# Nanobody substitutions against the Weissella viridescens trehalose operon repressor

A tyrosine stands out from a helix of the Weissella viridescens trehalose operon transcriptional repressor, with three aspartates and a methionine nearby. The starting nanobody lies against this helix and pairs its CDR3 backbone with a neighbouring target strand. All structures and outcomes here come from computation, and none is a measurement of binding.

Target sequence: MGLEIDYAIKTLTVELADADDRRYMQIPAYAPVVVVRSKTYLKDSAVVSYTESRHRADRFSSVILLKGIKREGI

Starting nanobody: QVQLVESGGGLVQAGGSLRLSCAASGSIASDNKMGWYRQAPGKQRELVATITSSGAQDYADSVKGRFTISRDNAKNTVYLQMNSLKPEDTAVYYCRHRDFGLDYSEIYWGQGTQVTVSS

Structure prediction before any mutation:
Amino acid sequence: MGLEIDYAIKTLTVELADADDRRYMQIPAYAPVVVVRSKTYLKDSAVVSYTESRHRADRFSSVILLKGIKREGI
Amino acid sequence: QVQLVESGGGLVQAGGSLRLSCAASGSIASDNKMGWYRQAPGKQRELVATITSSGAQDYADSVKGRFTISRDNAKNTVYLQMNSLKPEDTAVYYCRHRDFGLDYSEIYWGQGTQVTVSS
Repeated sequence: MGLEIDYAIKTLTVELADADDRRYMQIPAYAPVVVVRSKTYLKDSAVVSYTESRHRADRFSSVILLKGIKREGI
Repeated sequence: QVQLVESGGGLVQAGGSLRLSCAASGSIASDNKMGWYRQAPGKQRELVATITSSGAQDYADSVKGRFTISRDNAKNTVYLQMNSLKPEDTAVYYCRHRDFGLDYSEIYWGQGTQVTVSS
């Protein structure tokens, strides 16, 4: 069970563009940027990953499928 | 996804030197920026030095002339040579990797390596 994922916390925030956002995504100063931060936890309490992504607000969308618990194979 | 492994931290006397390494593995974008940040107890994490995949370097004022960042693109490894170390350099040093895509960028952090400078 040491490799079994328990849960993840995703945080979405809107921030202003930093210098790298402006240069590499070719957006103006202080343009809105969607920042997604994610922490993933294993059932043995280890944090397995921490990620951060920064997105142009005009190119970002998110679709979330929420399903009830059922017997679900691939 | 990128994994970062830091090494080279330790205990050293003031005036001494240490060399930190951070090896990046996984799916690494050709256009990226790597660097070192540090956090002392009770303080906010602060930039130490960065280097782009093209070799452009940047340093915090507090380390200019003492620290040198370099990279080996073939090994996807960044190095921080720390000379003339002072007790105020004591912190956990974190490697940071930022890759750049067309509409977004991804940022990855290492787990940190402790540097302790005794007087």

Numbering is sequential along each chain, without an antibody scheme. Each step alters the parent, the best nanobody so far, and substitutions carry forward only when they come out ahead.

## Step 1: Tyrosine in place of Ser105

Tyrosine in place of Ser105 in CDR3 comes out behind in the prediction. It keeps the backbone hydrogen bond to target Arg54 and adds contacts with target Asp21, Met25 and Arg54. However, the pose shifts and binder Arg98 loses its salt bridges to target Asp18 and Asp21, suggesting that the two large side chains compete.

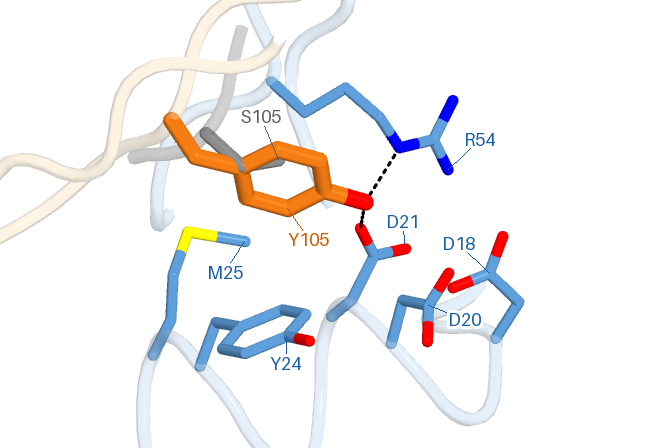
Tyrosine (orange) in place of Ser105 (gray), with target residues including Asp21, Met25 and Arg54 in blue. Here and below, any dashes link polar atoms that lie close in one sampled model; the text counts only contacts that most of the models share.

## Step 2: Leucine in place of Asp103

With leucine in place of Asp103 in CDR3, the prediction is level. The salt bridge to target Arg59 seems dispensable: leucine loses it, but still rests against that arginine and keeps the backbone bond to target Arg56.

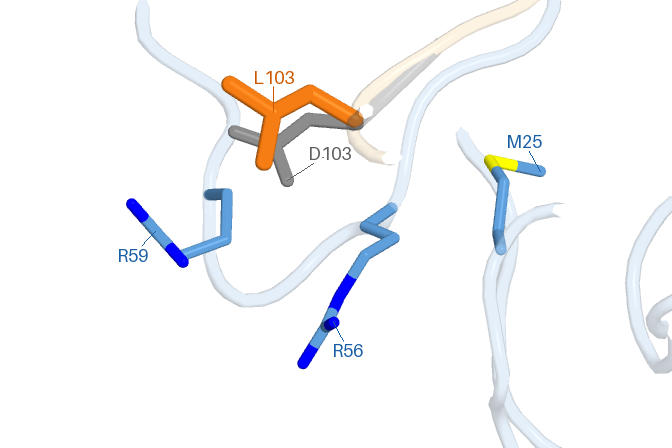
Leucine in place of Asp103, with target Met25, Arg56 and Arg59.

## Step 3: Isoleucine in place of Tyr104

Isoleucine in place of Tyr104 in CDR3 roughly ties with the parent. It covers target His55, as the ring does, and also reaches target Ser53, so aromaticity appears unnecessary here.

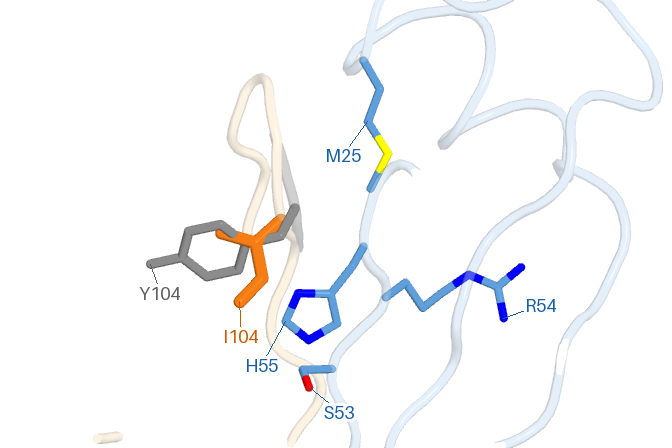
Isoleucine in place of Tyr104, with target Ser53, Arg54 and His55.

## Step 4: Lysine in place of Arg98

Lysine in place of Arg98 in CDR3 comes out ahead and enters the parent. Arginine forms salt bridges with target Asp18, Asp20 and Asp21, while lysine keeps only Asp20, and both sit near the positive target Arg54. These contacts do not explain the gain.

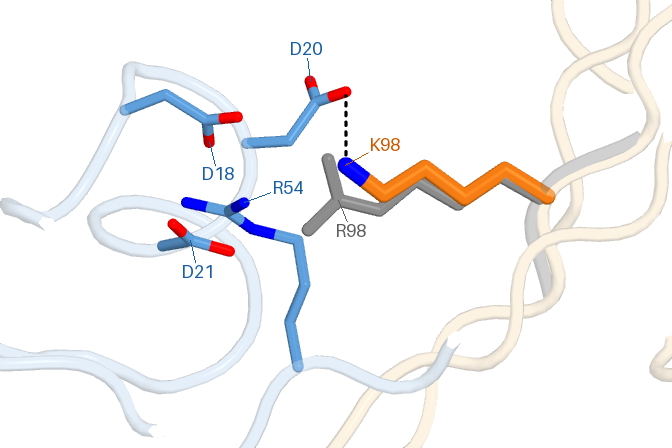
Lysine in place of Arg98, with target Asp18, Asp20, Asp21 and Arg54.

## Step 5: Glycine in place of Tyr104

The design falls behind with glycine in place of Tyr104. Packing against target His55 dwindles to a graze, and binder Asp103 and Ile107 stop packing against target Arg59 and Arg54, respectively. Without a side chain, the paired strand may loosen.

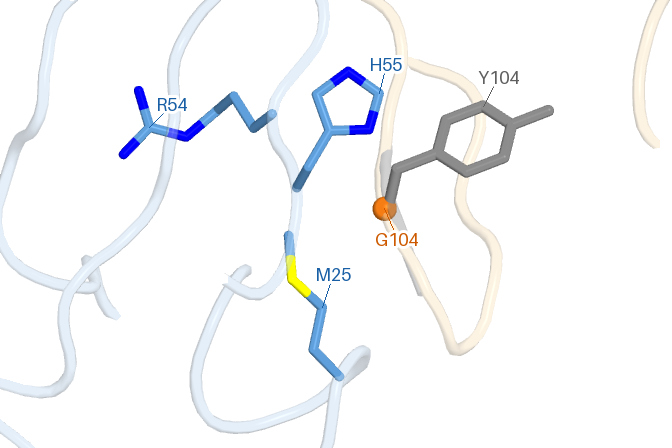
Glycine in place of Tyr104, with target Met25, Arg54 and His55.

## Step 6: Serine in place of Lys98, isoleucine in place of Asp103

Together, serine in place of Lys98 and isoleucine in place of Asp103 come out ahead, and both are kept. Serine makes no lasting contact, giving up the bridge to target Asp20 but removing a positive charge near target Arg54. Isoleucine loses the bridge to target Arg59 while retaining the packing and the backbone bond to target Arg56. Reduced repulsion may help, although neither substitution is tested alone.

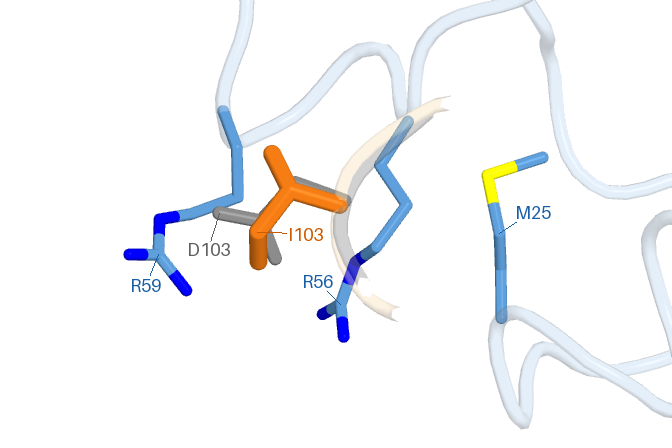
Isoleucine in place of Asp103, with target Met25, Arg56 and Arg59.

## Step 7: Valine in place of Phe100, tryptophan in place of Ile103

Valine in place of Phe100 with tryptophan in place of Ile103 lands far behind. Phenylalanine in CDR3 spans target Asp20 and Tyr24, whereas valine reaches only Tyr24, which also loses contact with binder Asp31. Tryptophan adds packing against target Arg56. Poorer coverage of the helix is a plausible cause, but tryptophan's bulk could contribute.

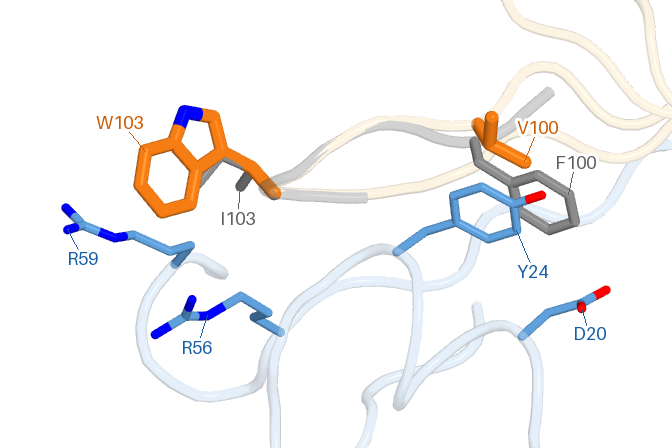
Valine in place of Phe100 and tryptophan in place of Ile103, with target Asp20, Tyr24, Arg56 and Arg59.

## Step 8: Aspartate in place of Ser105

Aspartate in place of Ser105 comes out far behind in the prediction. The parent pairs its backbone with target Arg54 here, but the variant cannot be placed reliably on the target. Repulsion from target Asp21 is one possible reason.

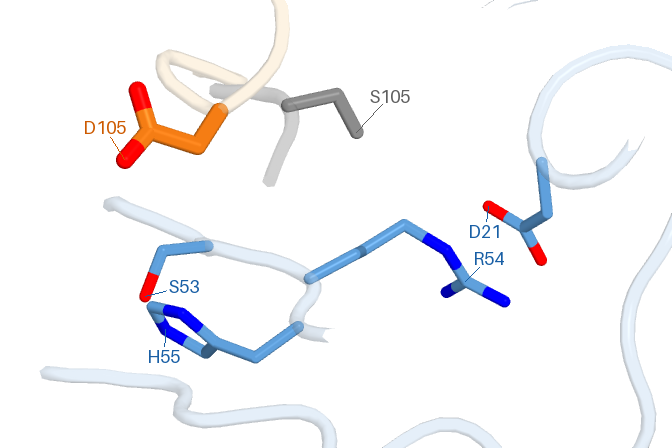
Aspartate in place of Ser105, with target Asp21, Ser53, Arg54 and His55.

## Step 9: Leucine in place of Lys33

Leucine in place of Lys33 in CDR1 leaves the design far behind. The salt bridge to target Asp20 disappears, leucine finds no stable partner, and binder Asp31 leaves target Tyr24. New contacts with target Tyr50 and Thr51 do not compensate, suggesting that lysine anchors the nanobody to the helix.

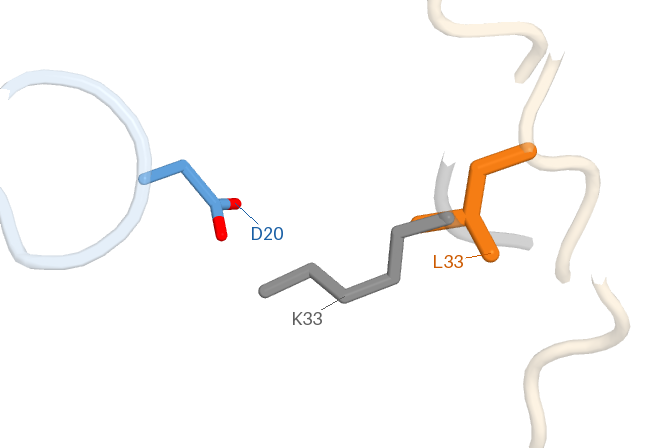
Leucine in place of Lys33, with target Asp20.

## Step 10: Alanine in place of Gly101, serine in place of Tyr104

Alanine in place of Gly101 plus serine in place of Tyr104 comes out behind. In CDR3, alanine only skims target Tyr24 and Met25, as glycine does, and serine still meets target His55. The contacts leave the loss unexplained, and either substitution could be responsible.

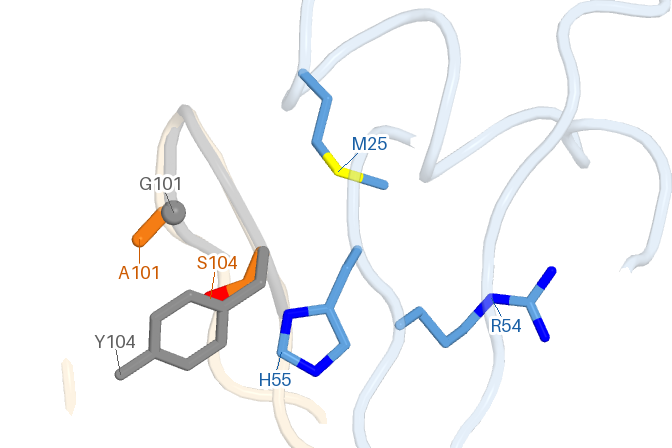
Alanine in place of Gly101 and serine in place of Tyr104, with target Met25, Arg54 and His55.

## Step 11: Isoleucine in place of Gln57

The prediction hardly moves with isoleucine in place of Gln57. Neither side chain at this CDR2 position holds a contact with the target.

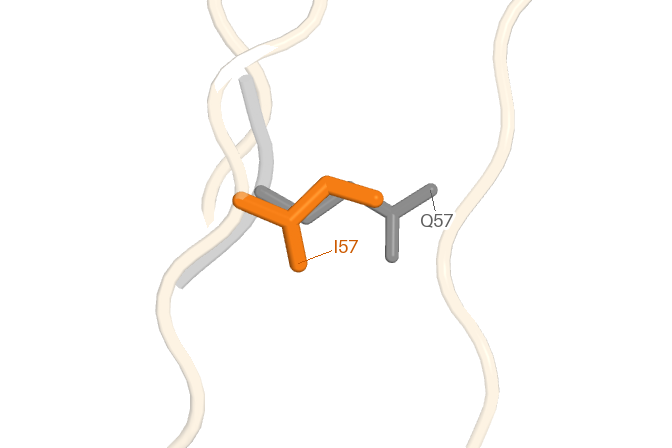
Isoleucine in place of Gln57, with no target residue near enough to draw.

## Step 12: Tyrosine in place of Ser105

Tyrosine in place of Ser105 comes out ahead this time and joins the parent. It preserves serine's backbone bond to target Arg54, hydrogen-bonds to target Asp21, and lies against Asp21, Met25 and Arg54. Unlike in step 1, the parent has Ser98 and Ile103. The small Ser98 probably leaves room for the ring, though the two differences are not separated.

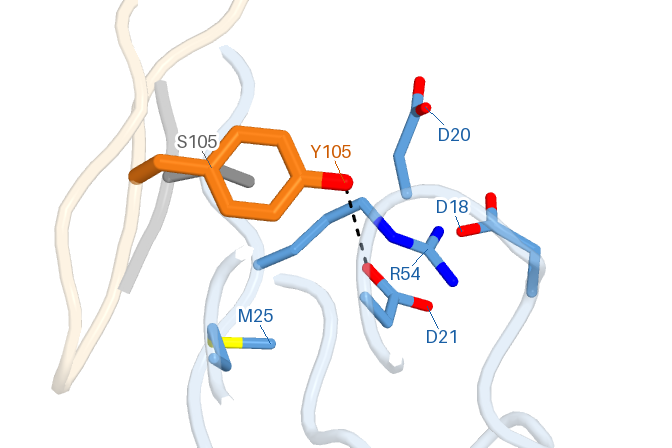
Tyrosine in place of Ser105, with target Asp18, Asp20, Asp21, Met25 and Arg54.

## Step 13: Methionine in place of Ala56

Methionine in place of Ala56 in CDR2 finishes level with the parent. Alanine has no persistent contact, and the longer side chain merely brushes target Arg23, apparently too lightly to matter.

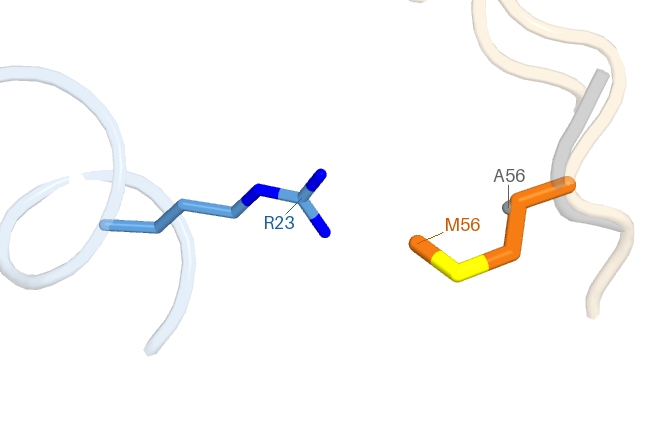
Methionine in place of Ala56, with target Arg23.

## Step 14: Proline in place of Leu102

Proline in place of Leu102 in CDR3 comes out about even. Leucine rests on target Met25 and Gln26, while proline only grazes target Tyr24, Met25 and Arg56, so that packing seems to contribute little.

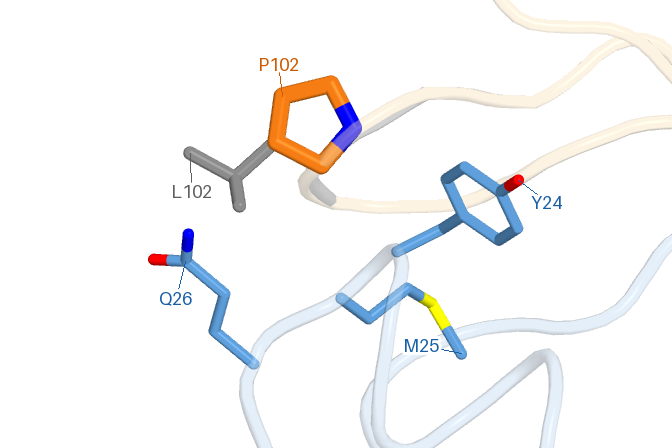
Proline in place of Leu102, with target Tyr24, Met25 and Gln26.

## Step 15: Phenylalanine in place of Leu102

Phenylalanine in place of Leu102 makes no appreciable difference. It keeps leucine's contacts with target Met25 and Gln26 and adds Arg56. The position appears tolerant of both more and less packing.

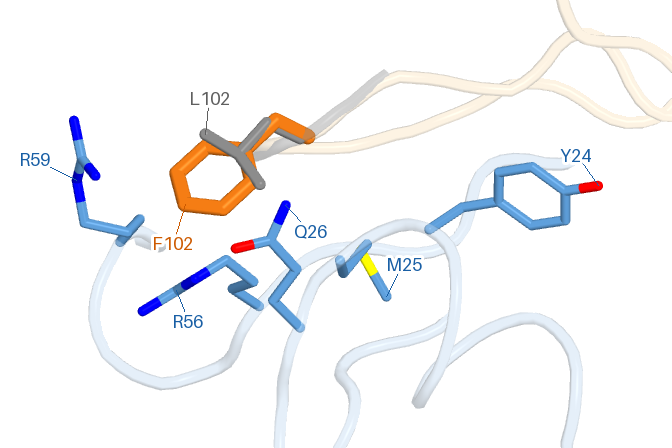
Phenylalanine in place of Leu102, with target Met25, Gln26 and Arg56.

## Step 16: Arginine in place of Gln57

With arginine in place of Gln57, the design stays level. Like glutamine, arginine finds no steady partner on the target, despite its length and charge.

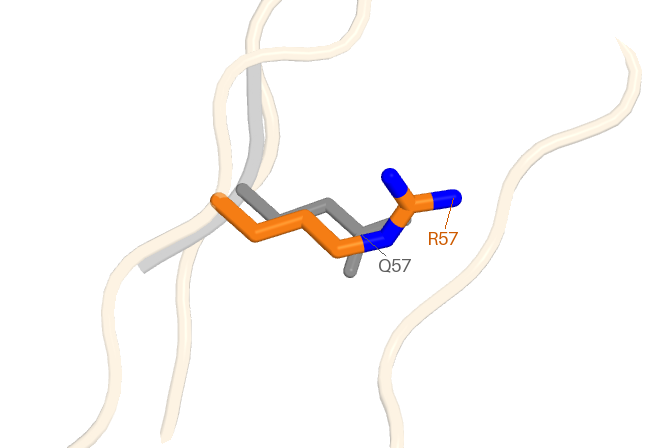
Arginine in place of Gln57, with no target residue near enough to draw.

## Step 17: Asparagine in place of Phe100, arginine in place of Tyr104

Asparagine in place of Phe100 with arginine in place of Tyr104 comes out far behind. Asparagine keeps target Tyr24 but loses Asp20, and binder Asp31 and Leu102 part from target Tyr24 and Met25, respectively. Arginine still meets target His55. The resemblance to step 7 points toward the missing phenyl ring, but added positive charge beside an arginine-rich target strand may also hurt.

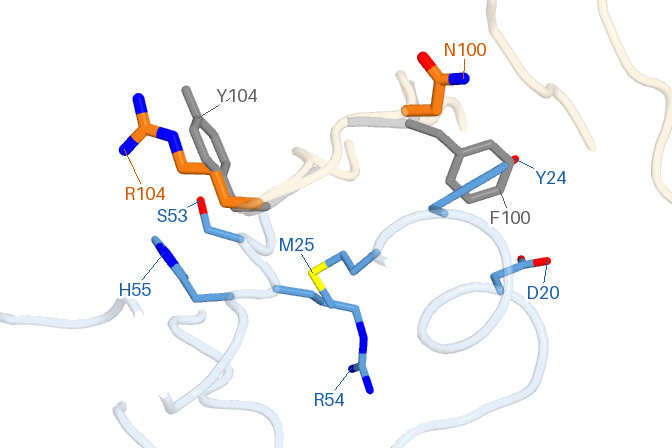
Asparagine in place of Phe100 and arginine in place of Tyr104, with target Asp20, Tyr24, Met25 and His55.

## The design with Ser98, Ile103 and Tyr105

The best design is the one from step 12, with serine in place of Arg98, isoleucine in place of Asp103 and tyrosine in place of Ser105. It comes out far ahead of the start in the prediction, with a confidently modelled interface.

Final nanobody: QVQLVESGGGLVQAGGSLRLSCAASGSIASDNKMGWYRQAPGKQRELVATITSSGAQDYADSVKGRFTISRDNAKNTVYLQMNSLKPEDTAVYYCRHSDFGLIYYEIYWGQGTQVTVSS

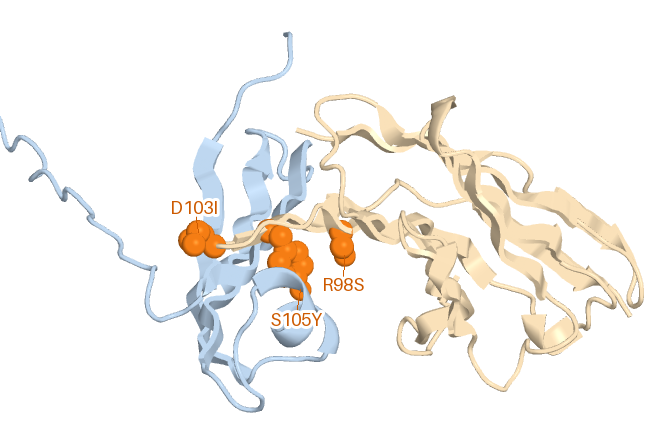
The final complex, with the target pale blue, the binder pale orange and the side chains that differ from the start as orange spheres.

## What this target wants from a binder

Along the target strand, the predictions favor backbone pairing of binder positions 103, 105 and 107 with target Arg56, Arg54 and Glu52, flanked by framework Trp109 against target Tyr50. Binder position 103 needs no charge, and position 104 suits a substantial side chain, tyrosine or isoleucine, over target His55.

At the helix, they favor binder Lys33 opposite target Asp20 and probably Phe100 across target Asp20 and Tyr24, with binder Asp31 also meeting that tyrosine. Binder Tyr105 links helix and strand, helping in the parent with a small, neutral residue at 98 but hurting in the one with arginine there. Binder positions 56, 57 and 102 tolerate the substitutions tried without gain.

The binder changes to avoid are aspartate at 105, glycine at 104 and loss of Lys33. Shrinking Phe100 also looks unfavorable, although that evidence comes only from paired substitutions.